# Fitting a nanobody to a STAS/SEC14 domain

How does a binder grip a surface where oily side chains, acids and exposed backbone lie side by side? It must cover the oily parts while giving the polar groups a substitute for the water they lose. That is the problem posed by this site, a stretch of mostly helices and loops on a STAS/SEC14 domain-containing protein from Flavobacteriaceae. All structures and binding effects here are computed, not measured.

The target sequence: MEFEKSKYSKILNYYKIEKPFGNFYLCEHFFIAELSEGIHFDWKMIENVSVDLIDYYGNKTSLGYISNRINSYSIDPHFWNKIDKKYGIFTNSAIVYYNEMMYMNATLEKQFSNINIKRCISLEEAINWVLEKETNK

The starting nanobody: QVQLVESGGGVVQPGRSLRLSCAASGFTFTTGSMGWYRQAPGKQRELVAYIYLGLDITRYADSVKGRFTISRDNSKNTMYLQMNSLKPEDTAVYYCARKAYPRRGDFYWGQGTQVTVSS

In silico complex, binder last:
């Protein structure tokens, strides 16, 4: 389900960022990405949105990430570790999948990642997962 | 205008309990999150607990986990902090807070309420 059509868009505070390659919803302790259909999510795009994330969140050490895969796209699975190494801000991460192909792709990404990624069937499951980490800020 | 008013602080012996209240106004008390922070003399302000009001999800700092409970009463627009098994290191000014806008560093703060735990 799209985040904006879900009940969570009505009860969470967030700042929406619109990019040519997708929408990002910056919540208080995590953010949600909904990338455009058929894009190749490359490092230039990641760095582009990372500028906005750093401006919004600063040097937080407890930031969750939800990839809400309402659309199909490709990413180099090694980018999860590259993001973590460069920015070091992600704790729990979630991939919300809606079909078997997305599940298989998410499984590959999880296998290549040192980040604690959970494959989720819903936004509810993903939100609960990324909020499990205690914050000490 | 958002207003946050803490109450319920005091002087208590170690092992006792206190309940702090934060009366809130000026926003919809079912959205976003609210938290309790504390600042001991000579230390930086630190997070104690927070609650996502619409999700009813709570989180705690490690130092208070199992001893403190955050809650709220939507009919009174009031957040609470139940503090059990109080220790001398819990001595601080306690603040309730709400993120003012989804930008870094923007919070609404109460005036604070003193909690002193001493023999």
């Amino acid at each position: 389900m799209e985040f904006e059509k879900s009940k969570y868009s009505k009860i969470l505070n967030y700042y929406k960022i619109e990019k040519p390659f997708g929408n990002f919803y910056l919540c208080e302790h995590f953010f949600i990405a909904e990338l455009s259909e058929g894009i190749h999510f490359d490092w230039k795009m990641i760095e582009n949105v990372s500028v906005d994330l750093i401006d919004y969140y600063g040097n937080k050490t407890s930031l969750g990430y939800i990839s809400n895969r309402i659309n199909s796209y490709s990413i180099d699975p090694h980018f999860w570790n590259k993001i973590d190494k460069k920015y070091g801000i992600f704790t729990n991460s979630a991939i919300v999948y809606y079909n078997e192909m997305m599940y298989m792709n998410a499984t590959l990404e999880k296998q290549f990642s040192n980040i604690n990624i959970k494959r989720c069937i819903s936004l509810e499951e993903a939100i609960n997962w990324v909020l499990e980490k205690e914050t000490n800020k | 205008q958002v207003q946050l008013v803490e109450s319920g602080g005091g002087v208590v012996q170690p092992g006792r309990s206190l309940r702090l209240s934060c009366a809130a106004s000026g926003f919809t008390f079912t959205t976003g999150s609210m938290g309790w922070y504390r600042q001991a003399p000579g230390k930086q302000r630190e997070l104690v607990a927070y609650i996502y009001l619409g999700l009813d999800i709570t989180r705690y700092a490690d130092s208070v986990k199992g001893r403190f409970t955050i809650s709220r009463d939507n009919s009174k627009n009031t957040m609470y902090l139940q503090m059990n098994s109080l220790k001398p290191e819990d001595t601080a000014v306690y603040y309730c807070a709400r993120k003012a806008y989804p930008r870094r560093g923007d919070f609404y703060w109460g005036q604070g309420t003193q909690v002193t735990v001493s023999s």

Residues are numbered sequentially along each chain, not by an antibody scheme. Each variant is built on and compared with the incumbent, the best design so far.

## 1. T31Y and R103P

Are T31Y and R103P tolerated without loss of affinity? No, predicted affinity falls sharply. In the starting binder, T31 of CDR1 rests against target I11, while R103 of CDR3 has no steady partner. The variant cannot be placed reliably on the target. Tyrosine adds bulk and proline restricts the backbone, so either could be responsible. The start remains the incumbent.

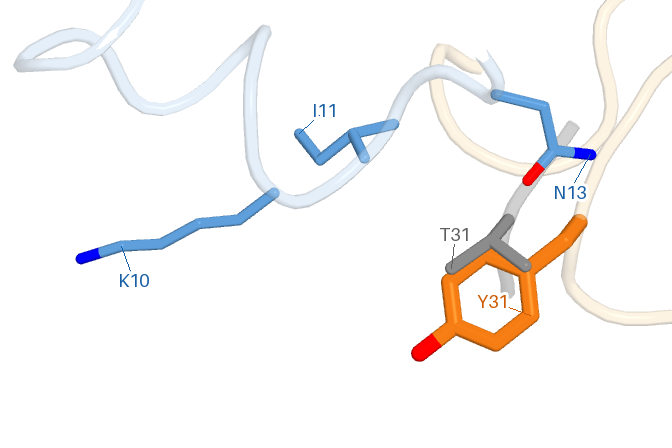
T31Y near target K10, I11 and N13, with the old side chain gray, the new one orange and target residues blue. These views use one predicted model apiece and draw its polar contacts as dashes; the text counts only contacts that most of the models share.

## 2. G54R

Does binding get better or worse with G54R? Much worse, the prediction says. Binder G54, in CDR2, only grazes target I11, and with arginine no trustworthy complex emerges. The loop may need glycine's flexibility, or a long cation may sit poorly near target K7 and K10. Glycine stays.

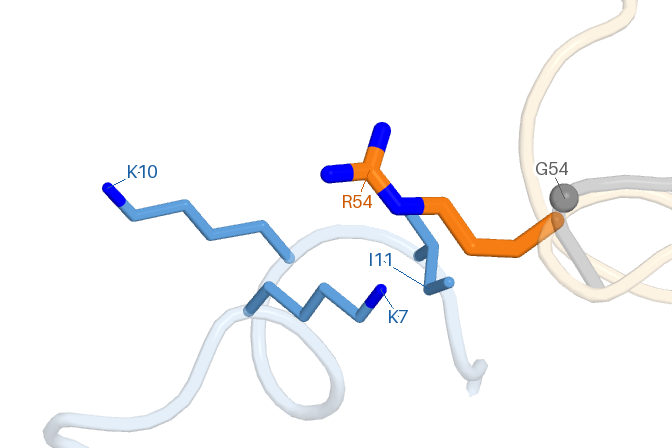
G54R laid onto the earlier design's pose, with target K7, K10 and I11.

## 3. G32L

Does G32L compromise recognition of the target? Yes, modelled recognition suffers badly. Binder G32, in CDR1, makes a backbone-to-backbone hydrogen bond with target I11. Such a bond draws the chains close, probably leaving no room for leucine. The variant finds no convincing fit and is dropped.

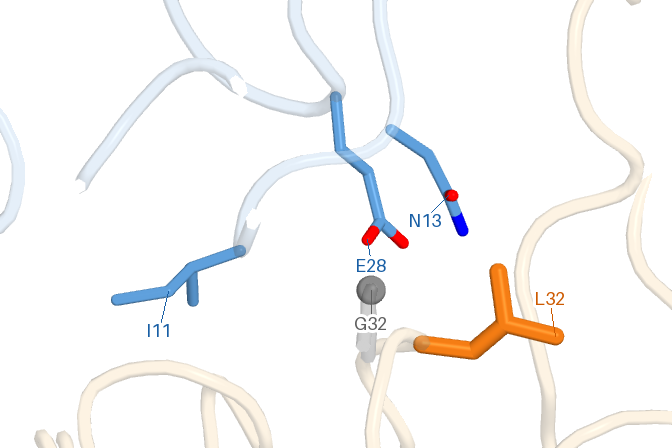
G32L with target I11, N13 and E28.

## 4. R103Y

Is R103Y bad news for binding? No, it is predicted to be neither good nor bad. Neither side chain holds a lasting contact from this CDR3 position. Neighbouring binder R104 loses its packing against target Y57, at little apparent cost. The incumbent stands.

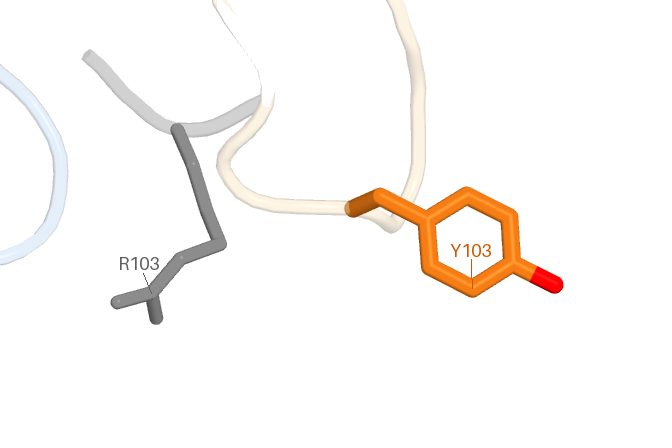
R103Y, with the old binder laid onto the new pose and no target residue close enough to draw.

## 5. K99R

Should K99R be avoided? No, it boosts predicted binding. At this CDR3 position, lysine and arginine both lie against target E28, so the contacts do not explain the gain. Arginine's broad, flat charged group may simply suit the carboxylate better. This variant becomes the incumbent.

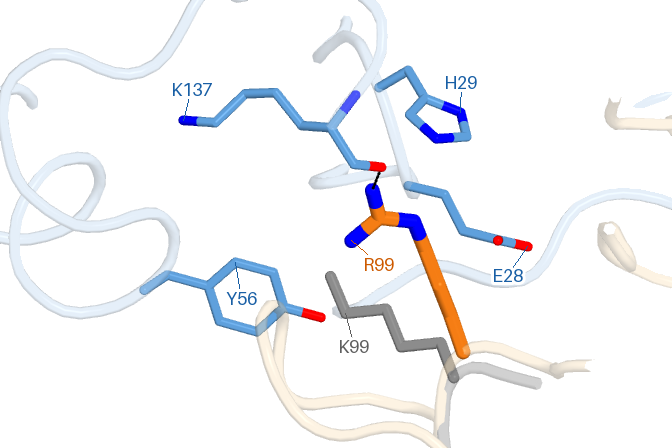
K99R with target E28, H29, Y56 and K137.

## 6. T31Y and Y101G

Can the binder take T31Y and Y101G without losing affinity? Yes, computed affinity is about unchanged. Binder Y31 leans on target I11, as threonine does. In CDR3, Y101 lies against target N13 and Y14 and hydrogen-bonds to the Y14 backbone, whereas glycine only brushes target N13 and E28.

Elsewhere, binder Y50 gains a hydrogen bond and R99 a salt bridge to target E28, while binder S33 loses its backbone bond to that residue and CDR2 sheds some packing. Y31 can evidently be accommodated, which casts suspicion on R103P in the first variant, though neither edit is isolated. The incumbent is unchanged.

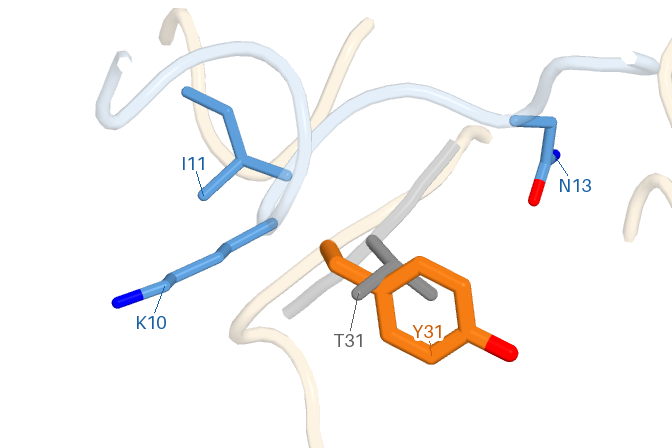
T31Y with target K10, I11 and N13.

## 7. R103K

Is binding stronger or weaker with R103K? Most likely neither, by the prediction. Binder R103 skims target Y56 in the incumbent, and lysine finds no regular partner. Binder R104 picks up packing and a hydrogen bond at target D55, while binder P102 lets go of target Y15. These shifts may cancel, and the edit is not kept.

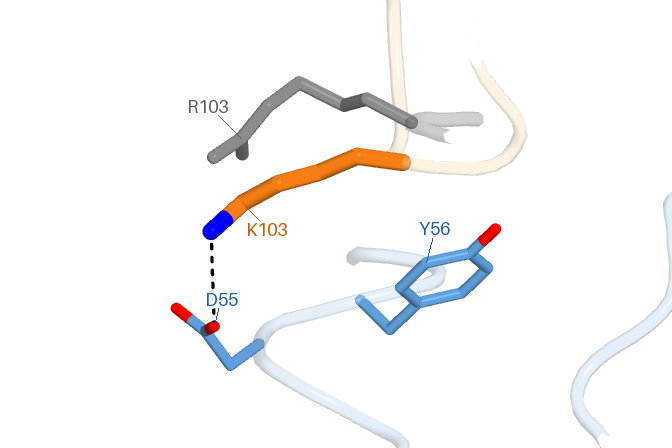
R103K with target D55 and Y56.

## 8. Y52Q

Does Y52Q impair recognition? Yes, the predicted loss is large. Binder Y52, in CDR2, nestles against target L12, H29 and L131 and hydrogen-bonds to H29. Glutamine can form hydrogen bonds too, but the variant has no dependable binding pose, which suggests that the ring's broad surface matters. Tyrosine stays.

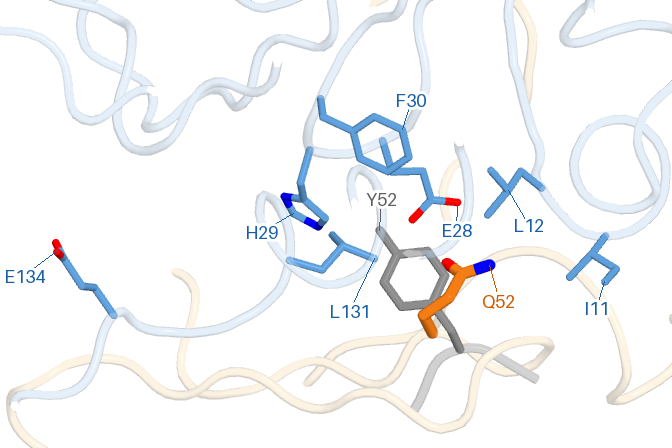
Y52Q among target residues including L12, H29 and L131.

## 9. S33N

Does S33N spell trouble for binding? Yes, serious trouble is predicted. Binder S33, in CDR1, hydrogen-bonds to target E28 through both its backbone and its hydroxyl. Asparagine is also polar but longer, and probably overshoots this close partner. No credible complex results, and the edit is dropped.

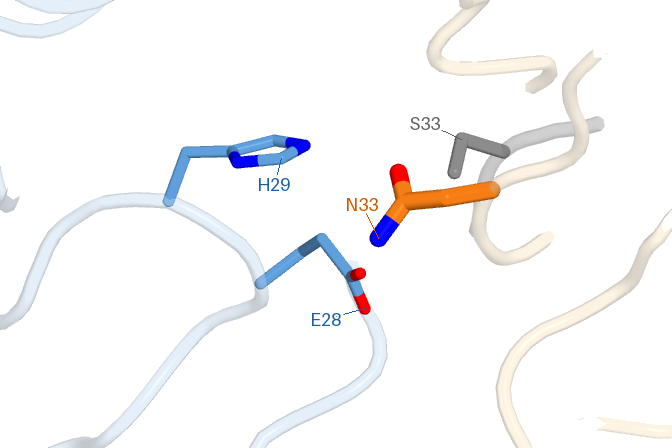
S33N with target E28 and H29.

## 10. G32L and Y101W

Should the pairing of G32L and Y101W be avoided? Yes, expected binding drops steeply. In the incumbent, G32 and Y101 bond to the target backbone at I11 and Y14 respectively, while the variant's placement is too uncertain to read. G32L is already damaging alone, so this says little about tryptophan. Neither edit is kept.

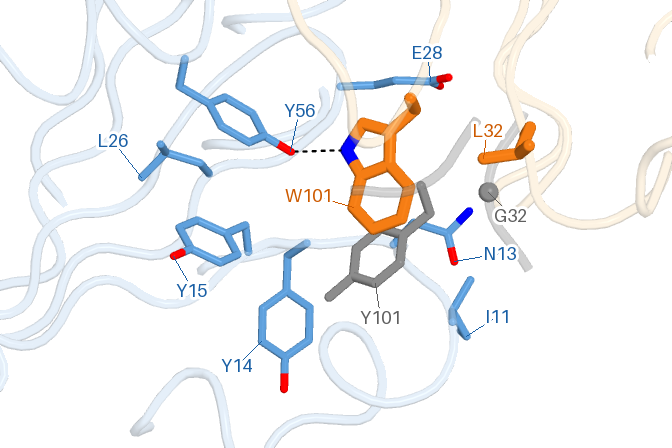
Y101W and G32L with target residues including I11, N13, Y14 and E28.

## 11. G32H

Is G32H tolerated without loss of affinity? No, much of the predicted affinity is lost. Histidine is flatter and more polar than leucine, yet it too leaves the binder without a reliable pose. Size looks like the shared problem where the binder's backbone meets that of target I11. The incumbent holds.

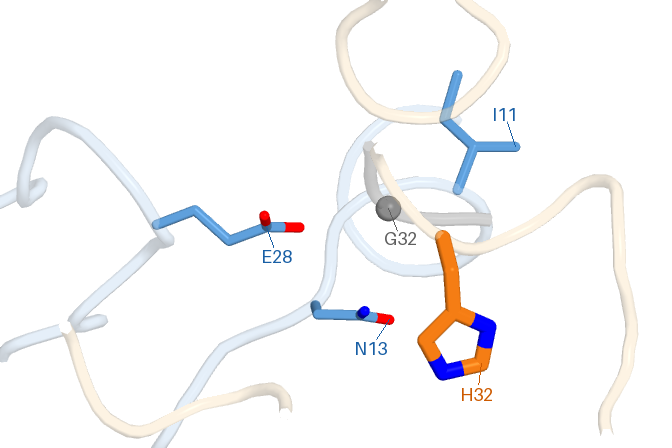
G32H laid onto the earlier design's pose, with target I11, N13 and E28.

## 12. Y101S

Does binding get better or worse with Y101S? Better, according to the prediction. Serine gives up tyrosine's packing on target N13 and Y14 and its hydrogen bond, making only glancing contact with target N13 and Y56. However, binder P102 now settles against target N13, Y14 and L26, leaving Y15. Binder S33 loses its backbone bond to target E28, and binder I57 its contact with target L131.

A smaller neighbour may let the proline seat better. Glycine brings no such gain earlier, but it is more flexible and comes paired with T31Y. Y101S joins the incumbent.

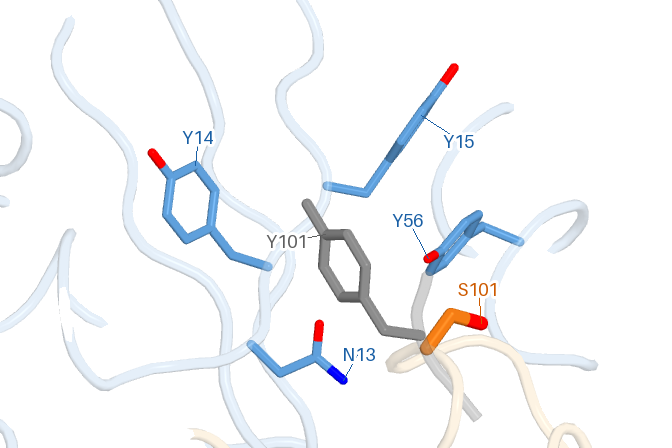
Y101S with target N13, Y14, Y15 and Y56.

## 13. R104P

Does R104P compromise recognition? No, modelled recognition improves. Binder R104, in CDR3, rests on target Y57 but brings its positive charge close to target K137. Proline keeps the packing without that charge, and binder R99 gains a hydrogen bond to target H29. Less repulsion and a stiffer loop are both plausible reasons. The edit is carried forward.

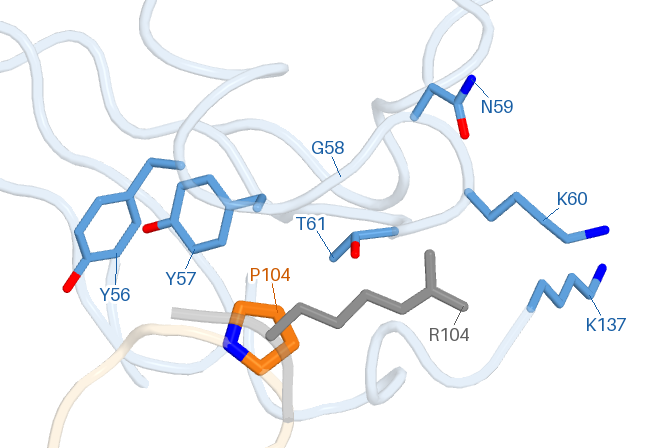
R104P with target residues including Y56, Y57 and K137.

## 14. F29L and R59K

Are F29L and R59K bad news for binding? No, together they are predicted to be good news. Binder position 29, in CDR1, has no stable target contact before or after. In CDR2, K59 keeps arginine's hydrogen bond to the backbone of target L131.

Further off, binder R99 trades its bond to target H29 for a salt bridge with target E28, while binder Y50 and P102 lose packing on target H29 and E28 respectively. The salt bridge may help, but neither edit can be credited alone. Both enter the incumbent.

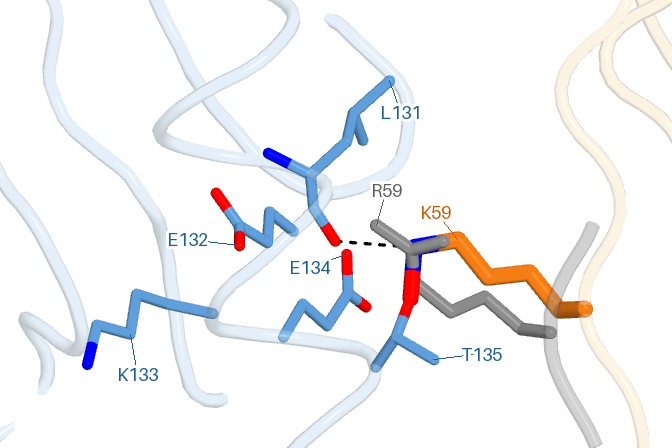
R59K with target L131, E132, K133, E134 and T135.

## 15. Y52L

Should Y52L be avoided? Yes, computed binding falls a long way. Binder L52 still touches target L131 but cannot make tyrosine's hydrogen bond to target H29. New CDR3 contacts with target E28 and D55 do not compensate. Taken with Y52Q, this suggests that the position needs a ring and a polar tip together. The edit is dropped.

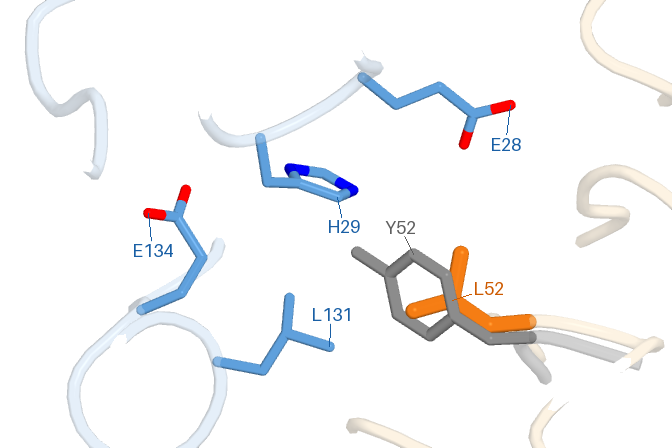
Y52L with target E28, H29, L131 and E134.

## What this target wants

The best design is variant 14, which carries F29L, R59K, K99R, Y101S and R104P. It is predicted to bind far better than the start, with a confidently modelled interface.

Its sequence: QVQLVESGGGVVQPGRSLRLSCAASGFTLTTGSMGWYRQAPGKQRELVAYIYLGLDITKYADSVKGRFTISRDNSKNTMYLQMNSLKPEDTAVYYCARRASPRPGDFYWGQGTQVTVSS

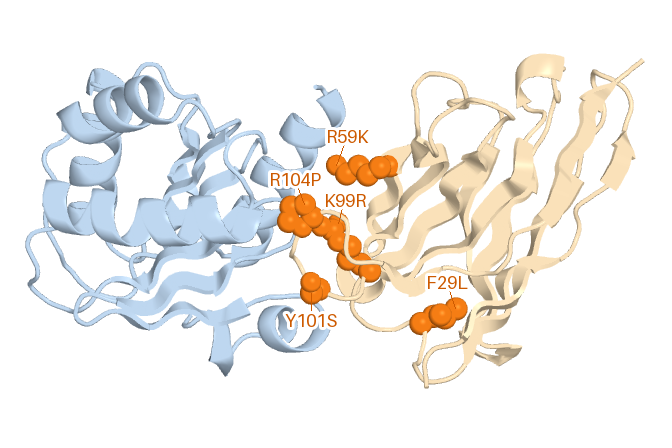
The final complex, with the target pale blue, the binder pale orange and side chains that differ from the start as orange spheres.

In CDR1, the predictions favor small residues: G32 for the backbone bond to target I11, and S33 for a short hydrogen bond to target E28. That glutamate is a polar hub, also accepting a hydrogen bond from binder Y50 and a salt bridge from binder R99, where arginine is preferred to lysine.

In CDR2, they favor tyrosine at 52, which both bonds to target H29 and covers target L131. Binder L55 supplies an oily surface for target Y8, I11 and L12, and binder K59 donates a hydrogen bond to the target's backbone.

In CDR3, they favor a small S101 beside P102, which lies against target N13, Y14, L26, C27 and Y56, and an uncharged P104 against target Y57. Binder R103 ends up packing on target Y56 and bonding to it through the backbone, though tyrosine and lysine are tolerated there in earlier incumbents.

The predictions argue against larger side chains at binder positions 32 and 33, arginine at 54, a positive charge near target K137, and replacements for binder Y52 that offer only polarity or only packing.